Q: Which sequences are we starting from?

A: The target, the co-chaperone DjlA N-terminal domain-containing protein from Caudoviricetes: MGLFGFGKKKVSQKVEQMRATAGKLESKDTVEAGIAVMVGVAFADKSCSDEEIEILENVIESDDTFAEWRSETQAMTNKWIAKFQKFHRGAMMDLEKEFNDLKGDPAGQKRALLCGIAVAEDDEGIGAEEKAFLEKVAGWAGIRLDTML

The starting design, a 69-residue minibinder: DDDDDDAAEEFVEEIIEELLPPEEQPPFLRILRELRPKSGGKNGKPSPRLLRLILLYIIKYLFQKARNQ

Folding the sequences together gives this model.
Amino acid sequence: MGLFGFGKKKVSQKVEQMRATAGKLESKDTVEAGIAVMVGVAFADKSCSDEEIEILENVIESDDTFAEWRSETQAMTNKWIAKFQKFHRGAMMDLEKEFNDLKGDPAGQKRALLCGIAVAEDDEGIGAEEKAFLEKVAGWAGIRLDTML
Amino acid sequence: DDDDDDAAEEFVEEIIEELLPPEEQPPFLRILRELRPKSGGKNGKPSPRLLRLILLYIIKYLFQKARNQ
């Protein structure tokens, strides 16, 4: 029936969100913070499947599509994945330190949070664990997460 | 009814197909389809964490692509 045909609208909205998010990663400090928050969202439920991550990394490392764009951002991504895999609480402490280094750049802190929101939001919204993680990060920046949703 | 279990995977697949040109889709679709876990995804579903990592990699790819232009 036509009442529930809004799935294409949600996909289009998400696509626009993801394009806008990619355009907001513009400074070196914002890029690492954005990557770290996005990784933190992926690990918010604290469950860990080393098999899935290993397979994902193998595909990324072997595919020619990524060869030209393999860069310092991939090193940042690998670093933060390893941090969250090894010691989640320590990764959270490292992330807080990264956000404290950005206290002179409130716009950069917001952009990093928007990166996390883009990864956390699915067709049904943001899950409780992902939301709790984002609320903690927003709190370090002095931001109420609900003003950004 | 198990159709709802596939909704998140379909959402991500549709994002890939709408967002990226066809020539750039295969590695992301491969990750999504080949990482249906042998044991953890007995119903052939990717985990929520995998889906979020795919979105992360797409955003990073778009950013890196824009920088190289």
């Amino acid at each position: 029936m036509g009442l529930f045909g809004f799935g294409k609208k949600k996909v289009s909205q998400k696509v626009e969100q993801m394009r806008a998010t990619a355009g907001k990663l513009e400074s070196k400090d914002t890029v690492e913070a954005g990557i770290a928050v996005m990784v933190g969202v992926a690990f918010a439920d604290k469950s860990c499947s080393d098999e899935e991550i290993e397979i994902l990394e193998n595909v990324i490392e072997s595919d020619d599509t990524f060869a030209e764009w393999r860069s310092e951002t991939q090193a940042m991504t690998n670093k933060w994945i390893a941090k969250f895999q090894k010691f989640h609480r320590g990764a959270m402490m490292d992330l807080e330190k990264e956000f404290n280094d950005l206290k002179g750049d409130p716009a950069g802190q917001k952009r990093a949070l928007l990166c996390g929101i883009a990864v956390a939001e699915d067709d049904e919204g943001i899950g409780a664990e992902e939301k709790a993680f984002l609320e903690k990060v927003a709190g370090w920046a002095g931001i109420r997460l609900d003003t950004m949703l | 009814d198990d159709d709802d279990d596939d909704a998140a995977e379909e959402f991500v697949e549709e994002i890939i197909e709408e967002l990226l040109p066809p020539e750039e889709q295969p590695p992301f679709l491969r990750i999504l389809r080949e990482l249906r876990p042998k044991s953890g995804g007995k119903n052939g579903k990717p985990s929520p964490r995998l889906l979020r990592l795919i979105l992360l990699y797409i955003i990073k790819y778009l950013f890196q692509k824009a920088r190289n232009q």

Q: Where do they meet?

A: The binder's three helices lie against a largely helical site. Its first helix meets target Val11, Val15 and Met18, its second meets Val59 and Phe66, and its third runs from Ala42 past Met38 to Trp69. All structures and binding outcomes here are computed, not measured. Each step makes replacements in the parent, the best design so far.

Q: What comes of E18P+L19S+S39L+L56I?

A: It underperforms badly in silico, and no reliable pose emerges. In the parent, binder Glu18 and Leu19 cover target Val15, while binder Leu56 rests on target Met38 and Val39. Proline may disrupt the first helix, but the four replacements cannot be judged separately.

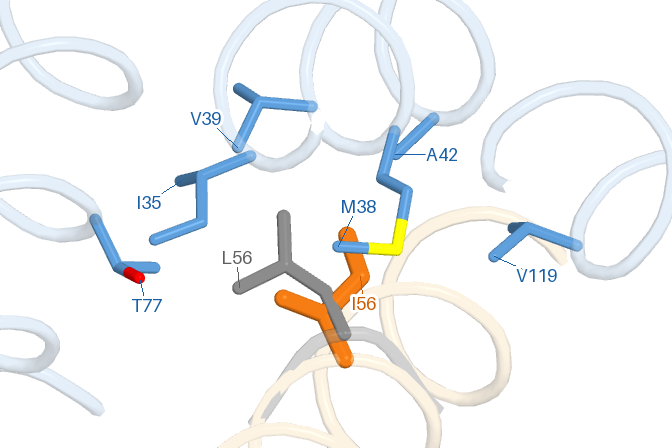
L56I near target Met38 and Val39, with the old side chain gray, the new one orange and target residues blue. Only one of the repeated predictions is pictured each time, with dashes for its possible hydrogen bonds; the text counts only contacts that most of the models share.

Q: And L19A+K60A+F63M?

A: This is superior by the score and becomes the parent. Binder Ala19 keeps target Val15 and a backbone hydrogen bond to Arg19. Binder Ala60 trades lysine's bond to target Gln74 for a backbone bond to Thr73. Binder Met63 meets target Ala22 and Ile35, where phenylalanine met Leu25 and Val31. Smaller or more flexible side chains may let the third helix settle better.

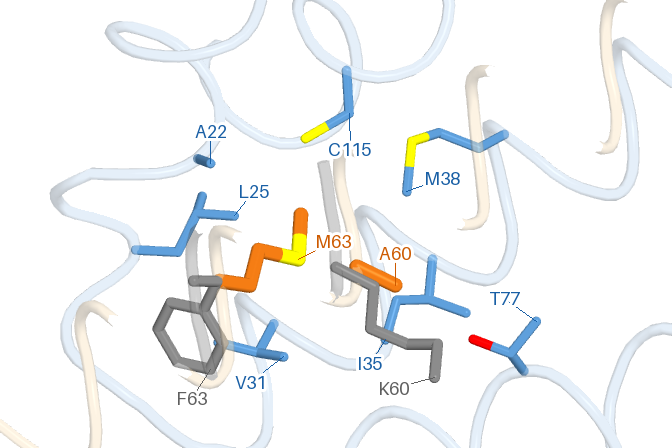
F63M and K60A among target Ala22, Leu25, Val31 and Ile35.

Q: How does F28P+L53Q+L55F+Y57N fare?

A: It is far inferior by the score, and its placement is uncertain. In the parent, binder Leu53 and Tyr57 share target Leu56, and binder positions 28 and 55 touch target Phe66 and Met18. Polar replacements probably suit this greasy surface poorly, though proline or the bulkier position 55 could also be responsible.

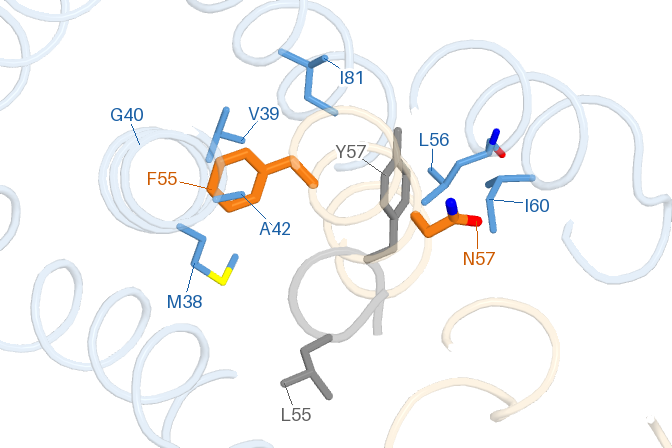
Y57N and L55F laid onto the parent's pose, with target Met38, Leu56 and Ile60.

Q: What about P48L+R49Q+M63L?

A: The variant underperforms in silico. Binder Leu48 finds no lasting partner, and Gln49 loses arginine's contact with target Phe43 and its bond to the Cys48 backbone. Binder Leu63 gives up target Ile35 for Leu25 and Val31. Either loss could matter.

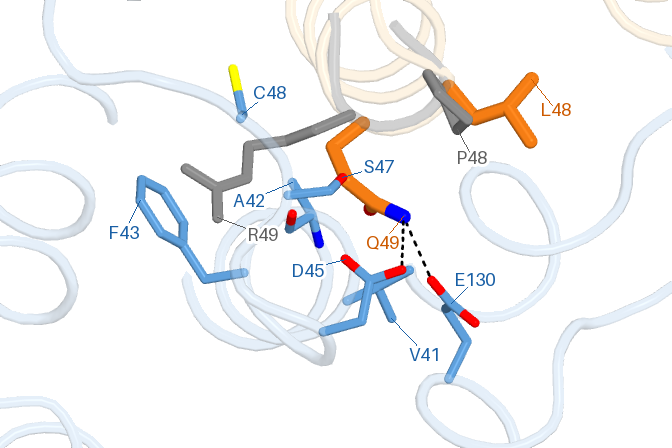
R49Q and P48L beside target Ala42, Phe43 and Cys48.

Q: And A19Q+S39H+M63L?

A: By the score, it is inferior. Binder Gln19 bonds to target Arg19 but leaves Val15, and binder His39 drops serine's bond to target Glu52. Binder Leu63 again misses target Ile35, which hints that unbranched methionine fits better, although leucine is never tried alone.

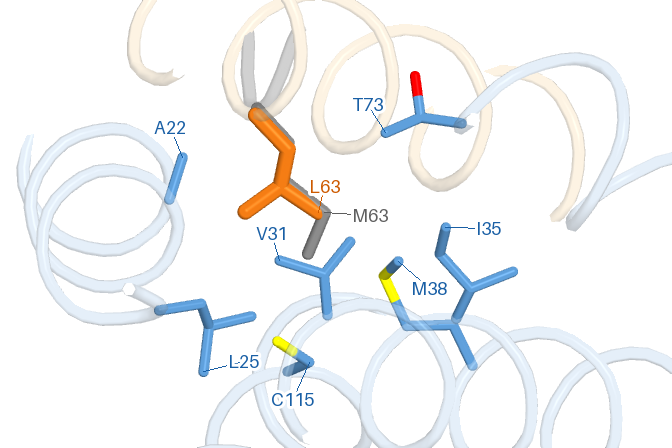
M63L with target Ala22, Leu25 and Ile35.

Q: What does I31M+P48R+L50A+L56V do?

A: It outperforms the parent in silico and takes its place. Binder Met31 keeps target Leu56, Val59 and Ile60, while binder Arg48 forms a salt bridge with target Asp122, which proline cannot do. Binder Ala50 rests against target Glu52, and binder Val56 keeps target Met38 while exchanging Val39 for Val119. The charge pair and a closer fit may both help.

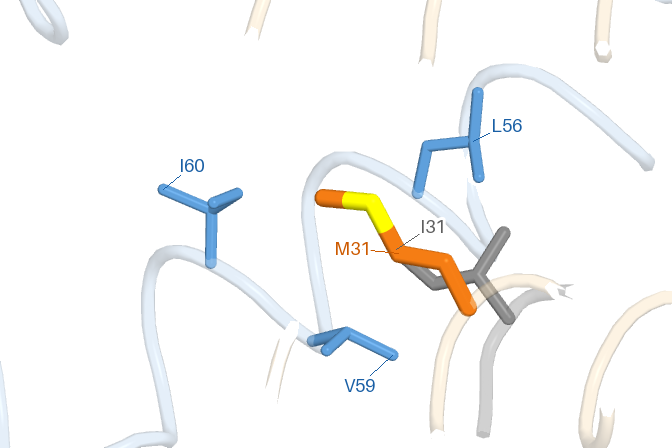
I31M against target Leu56, Val59 and Ile60.

Q: How about E34Q+V56A+A60R+L62Y?

A: This one is inferior by the score. Binder Arg60 adds hydrogen bonds to target Gln74 and Thr77, and binder Tyr62 adds one to target Arg19. However, binder Ala56 loses target Val119, binder Gln34 only grazes target Val59, and the first helix sheds contacts. The new bonds apparently fail to make up for lost packing.

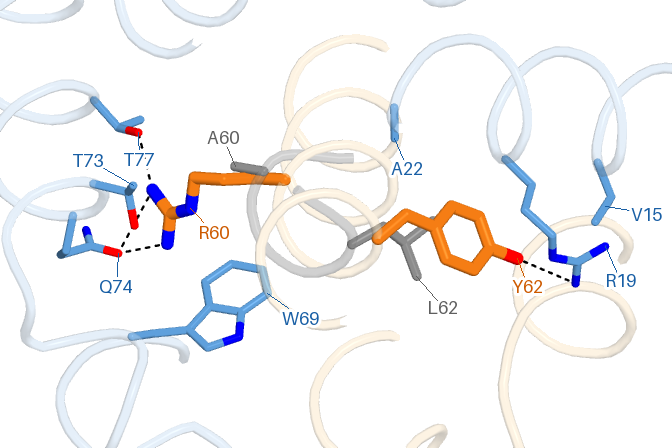
A60R and L62Y with target Arg19, Gln74 and Thr77.

Q: And F28K+R48I+A60V?

A: In silico, it underperforms by a wide margin. Binder Lys28 bonds to the target's Thr65 backbone, but binder Ile48 cannot keep the salt bridge to target Asp122. Binder Val60 still touches target Ile35 and Thr73, yet loses the backbone bond, perhaps because its branched side chain crowds the helix away.

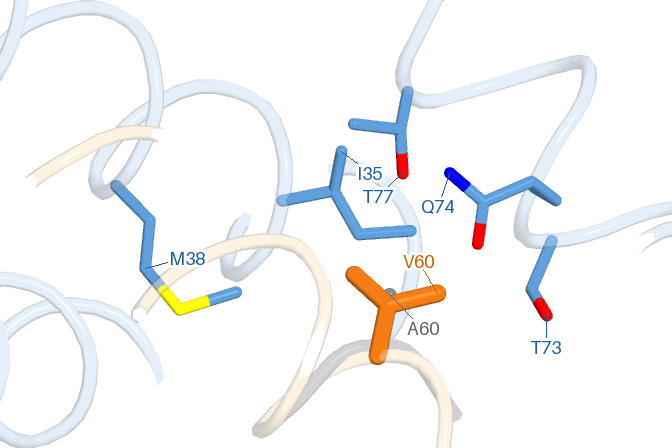
A60V near target Ile35 and Thr73.

Q: What happens with A19D+M31W+Q64L+R67Q?

A: It is much inferior by the score. Binder Asp19 pairs with target Arg19, binder Trp31 extends to target Phe66 and Trp69, and binder Gln67 stays marginal. Binder Leu64 forfeits glutamine's hydrogen bonds to target Thr73, and the first helix loosens around target Val15. Those losses, or tryptophan's bulk, may explain the drop.

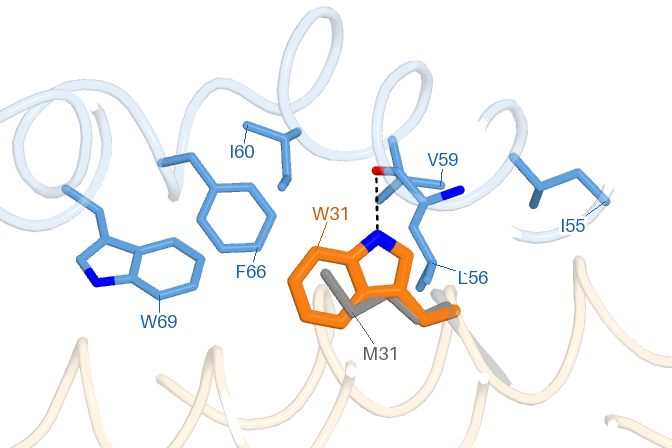
M31W among target Val59, Ile60, Phe66 and Trp69.

Q: What of P27V+E34R+R67K?

A: It ties by the score, so the parent stays. Binder Val27 retains target Asp63 and Phe66, binder Arg34 retains target Val59, and position 67 remains peripheral. Position 34 seems indifferent to charge.

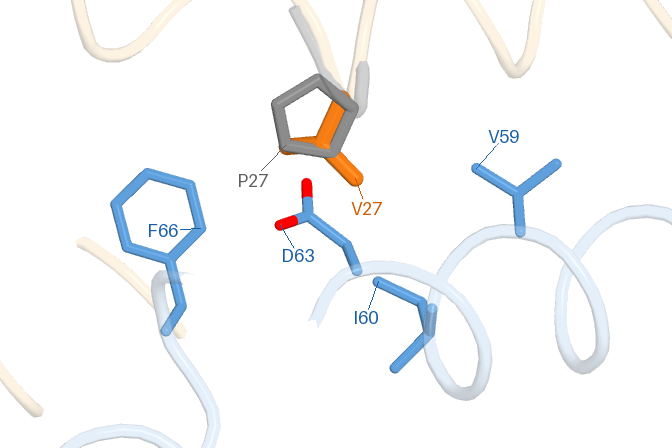
P27V beside target Asp63 and Phe66.

Q: And E24Q+P27K+Y57W+M63F?

A: It underperforms in silico. Binder Gln24 and Lys27 both reach target Trp69, and binder Phe63 touches more of the target than methionine does. Binder Trp57 keeps tyrosine's hydrophobic neighbours but lacks its hydrogen bond to target Asn78. That missing bond, or crowding by two larger rings, may outweigh the gains.

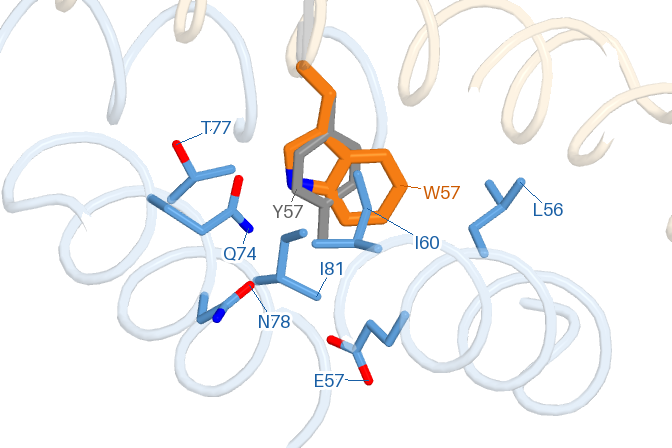
Y57W with target Leu56, Ile60, Asn78 and Ile81.

Q: How does E23A+E34A+R52Q compare?

A: It is level with the parent in silico and is not kept. Binder Ala23 and Ala34 have little contact with the target. Binder Gln52 reduces the salt bridge with target Glu130 to a hydrogen bond, but binder Arg48 now pairs with that glutamate, possibly compensating.

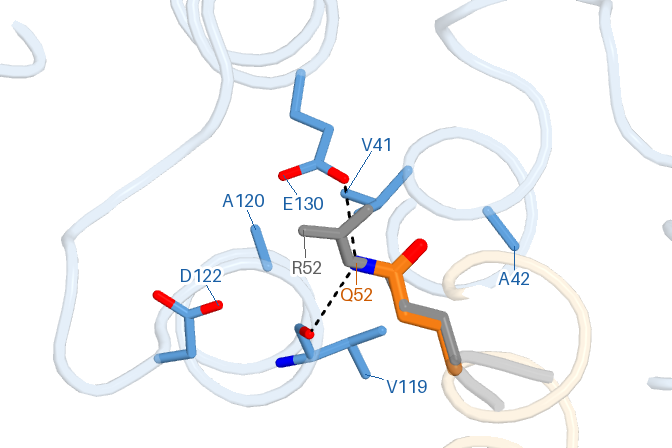
R52Q near target Val119, Ala120 and Glu130.

Q: What about E14H+A19T+R30D?

A: The score barely moves, and the parent stands. Binder His14 keeps target Val11, and binder Thr19 keeps the backbone bond to target Arg19. Binder Asp30 loses target Val59 and Ser62 and sits near the like-charged Asp63. The contacts do not explain why this costs so little.

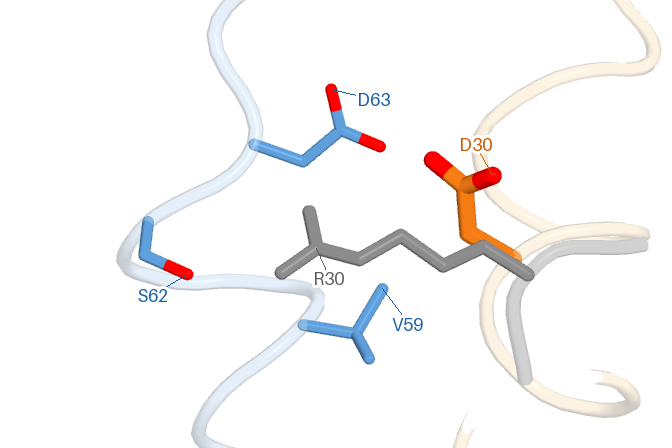
R30D with target Val59, Ser62 and Asp63.

Q: And E10I+K45I+R52E?

A: It is neither superior nor inferior by the score, leaving the parent in place. Neither of the binder's new isoleucines holds onto the target. Binder Glu52 faces target Glu130, which should repel it, but binder Arg48 again supplies a salt bridge there and may soften the effect.

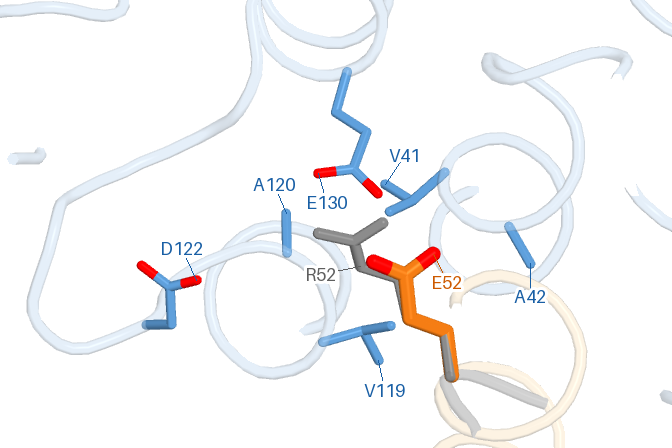
R52E near target Val119 and Glu130.

Q: What does D3Y+A19L+K45L+N68R give?

A: It matches the parent in silico without displacing it. Binder Tyr3 and Leu45 make no stable contact, while binder Arg68 reaches target Trp69 and the Glu68 backbone. Binder Leu19 regains target Met18, which suggests that alanine is not essential at this position.

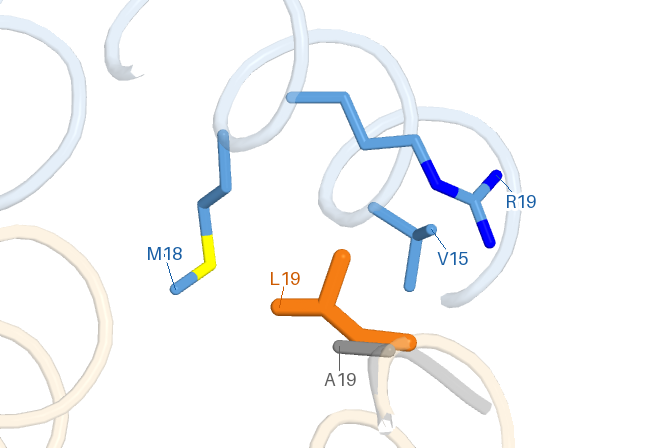
A19L against target Val15, Met18 and Arg19.

Q: And E23Y+M31F+I54K+R67E?

A: The result is inferior by the score. Binder Phe31 leaves target Leu56, Val59 and Ile60 for Phe66, and binder Lys54 also loses target Leu56. Binder Tyr23 finds no partner, and binder Glu67 lies near the like-charged target Glu72. Uncovering the hydrophobic patch is a plausible cause.

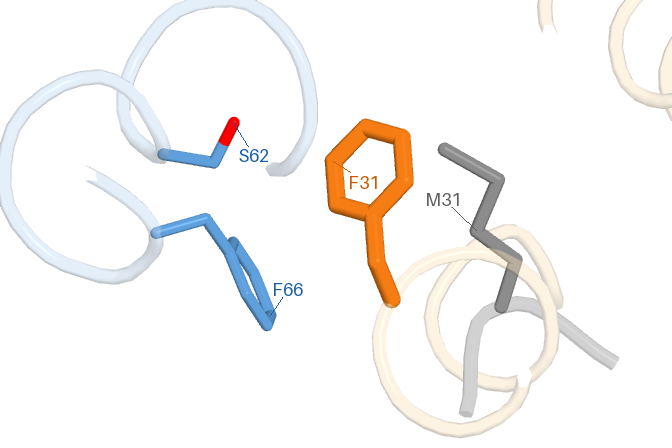
M31F with target Ser62 and Phe66, the old binder laid onto the new pose.

Q: Which design is best overall?

A: The one combining L19A+K60A+F63M with I31M+P48R+L50A+L56V. It far outperforms the start in silico, with a confidently predicted interface.

Its sequence: DDDDDDAAEEFVEEIIEEALPPEEQPPFLRMLRELRPKSGGKNGKPSRRALRLILVYIIAYLMQKARNQ

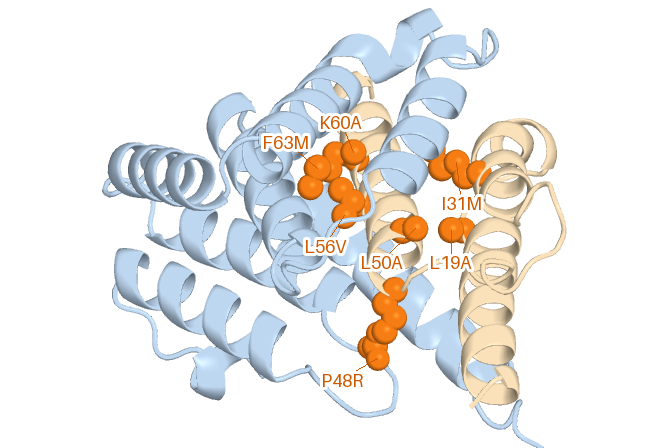
The final complex, target pale blue and binder pale orange, with side chains that differ from the start as orange spheres.

Q: What does this target want from a binder?

A: The predictions favor a hydrophobic third helix with modest side chains at close quarters, though every step changes several positions, so individual preferences are inferences. Binder Leu53, Ile54 and Tyr57 cover target Leu56, with the tyrosine also bonding to Asn78. Binder Val56, Ala60 and Met63 fit around target Met38 and Ile35. From the other helices, binder Met31 covers target Leu56, Val59 and Ile60, and binder Phe11 and Ile15 lie along target Val11 to Met18.

At the edges, the predictions favor binder Arg48 near target Asp122 and Glu130, Arg49 by target Phe43, and Gln64 bonding to target Thr73. Binder positions 19, 34 and 52 appear more tolerant. The changes to avoid, judging by the losing variants, are aromatic rings at 31, anything larger than alanine at 60, leucine at 63, polar residues at 53 or 54, and giving up the tyrosine at 57.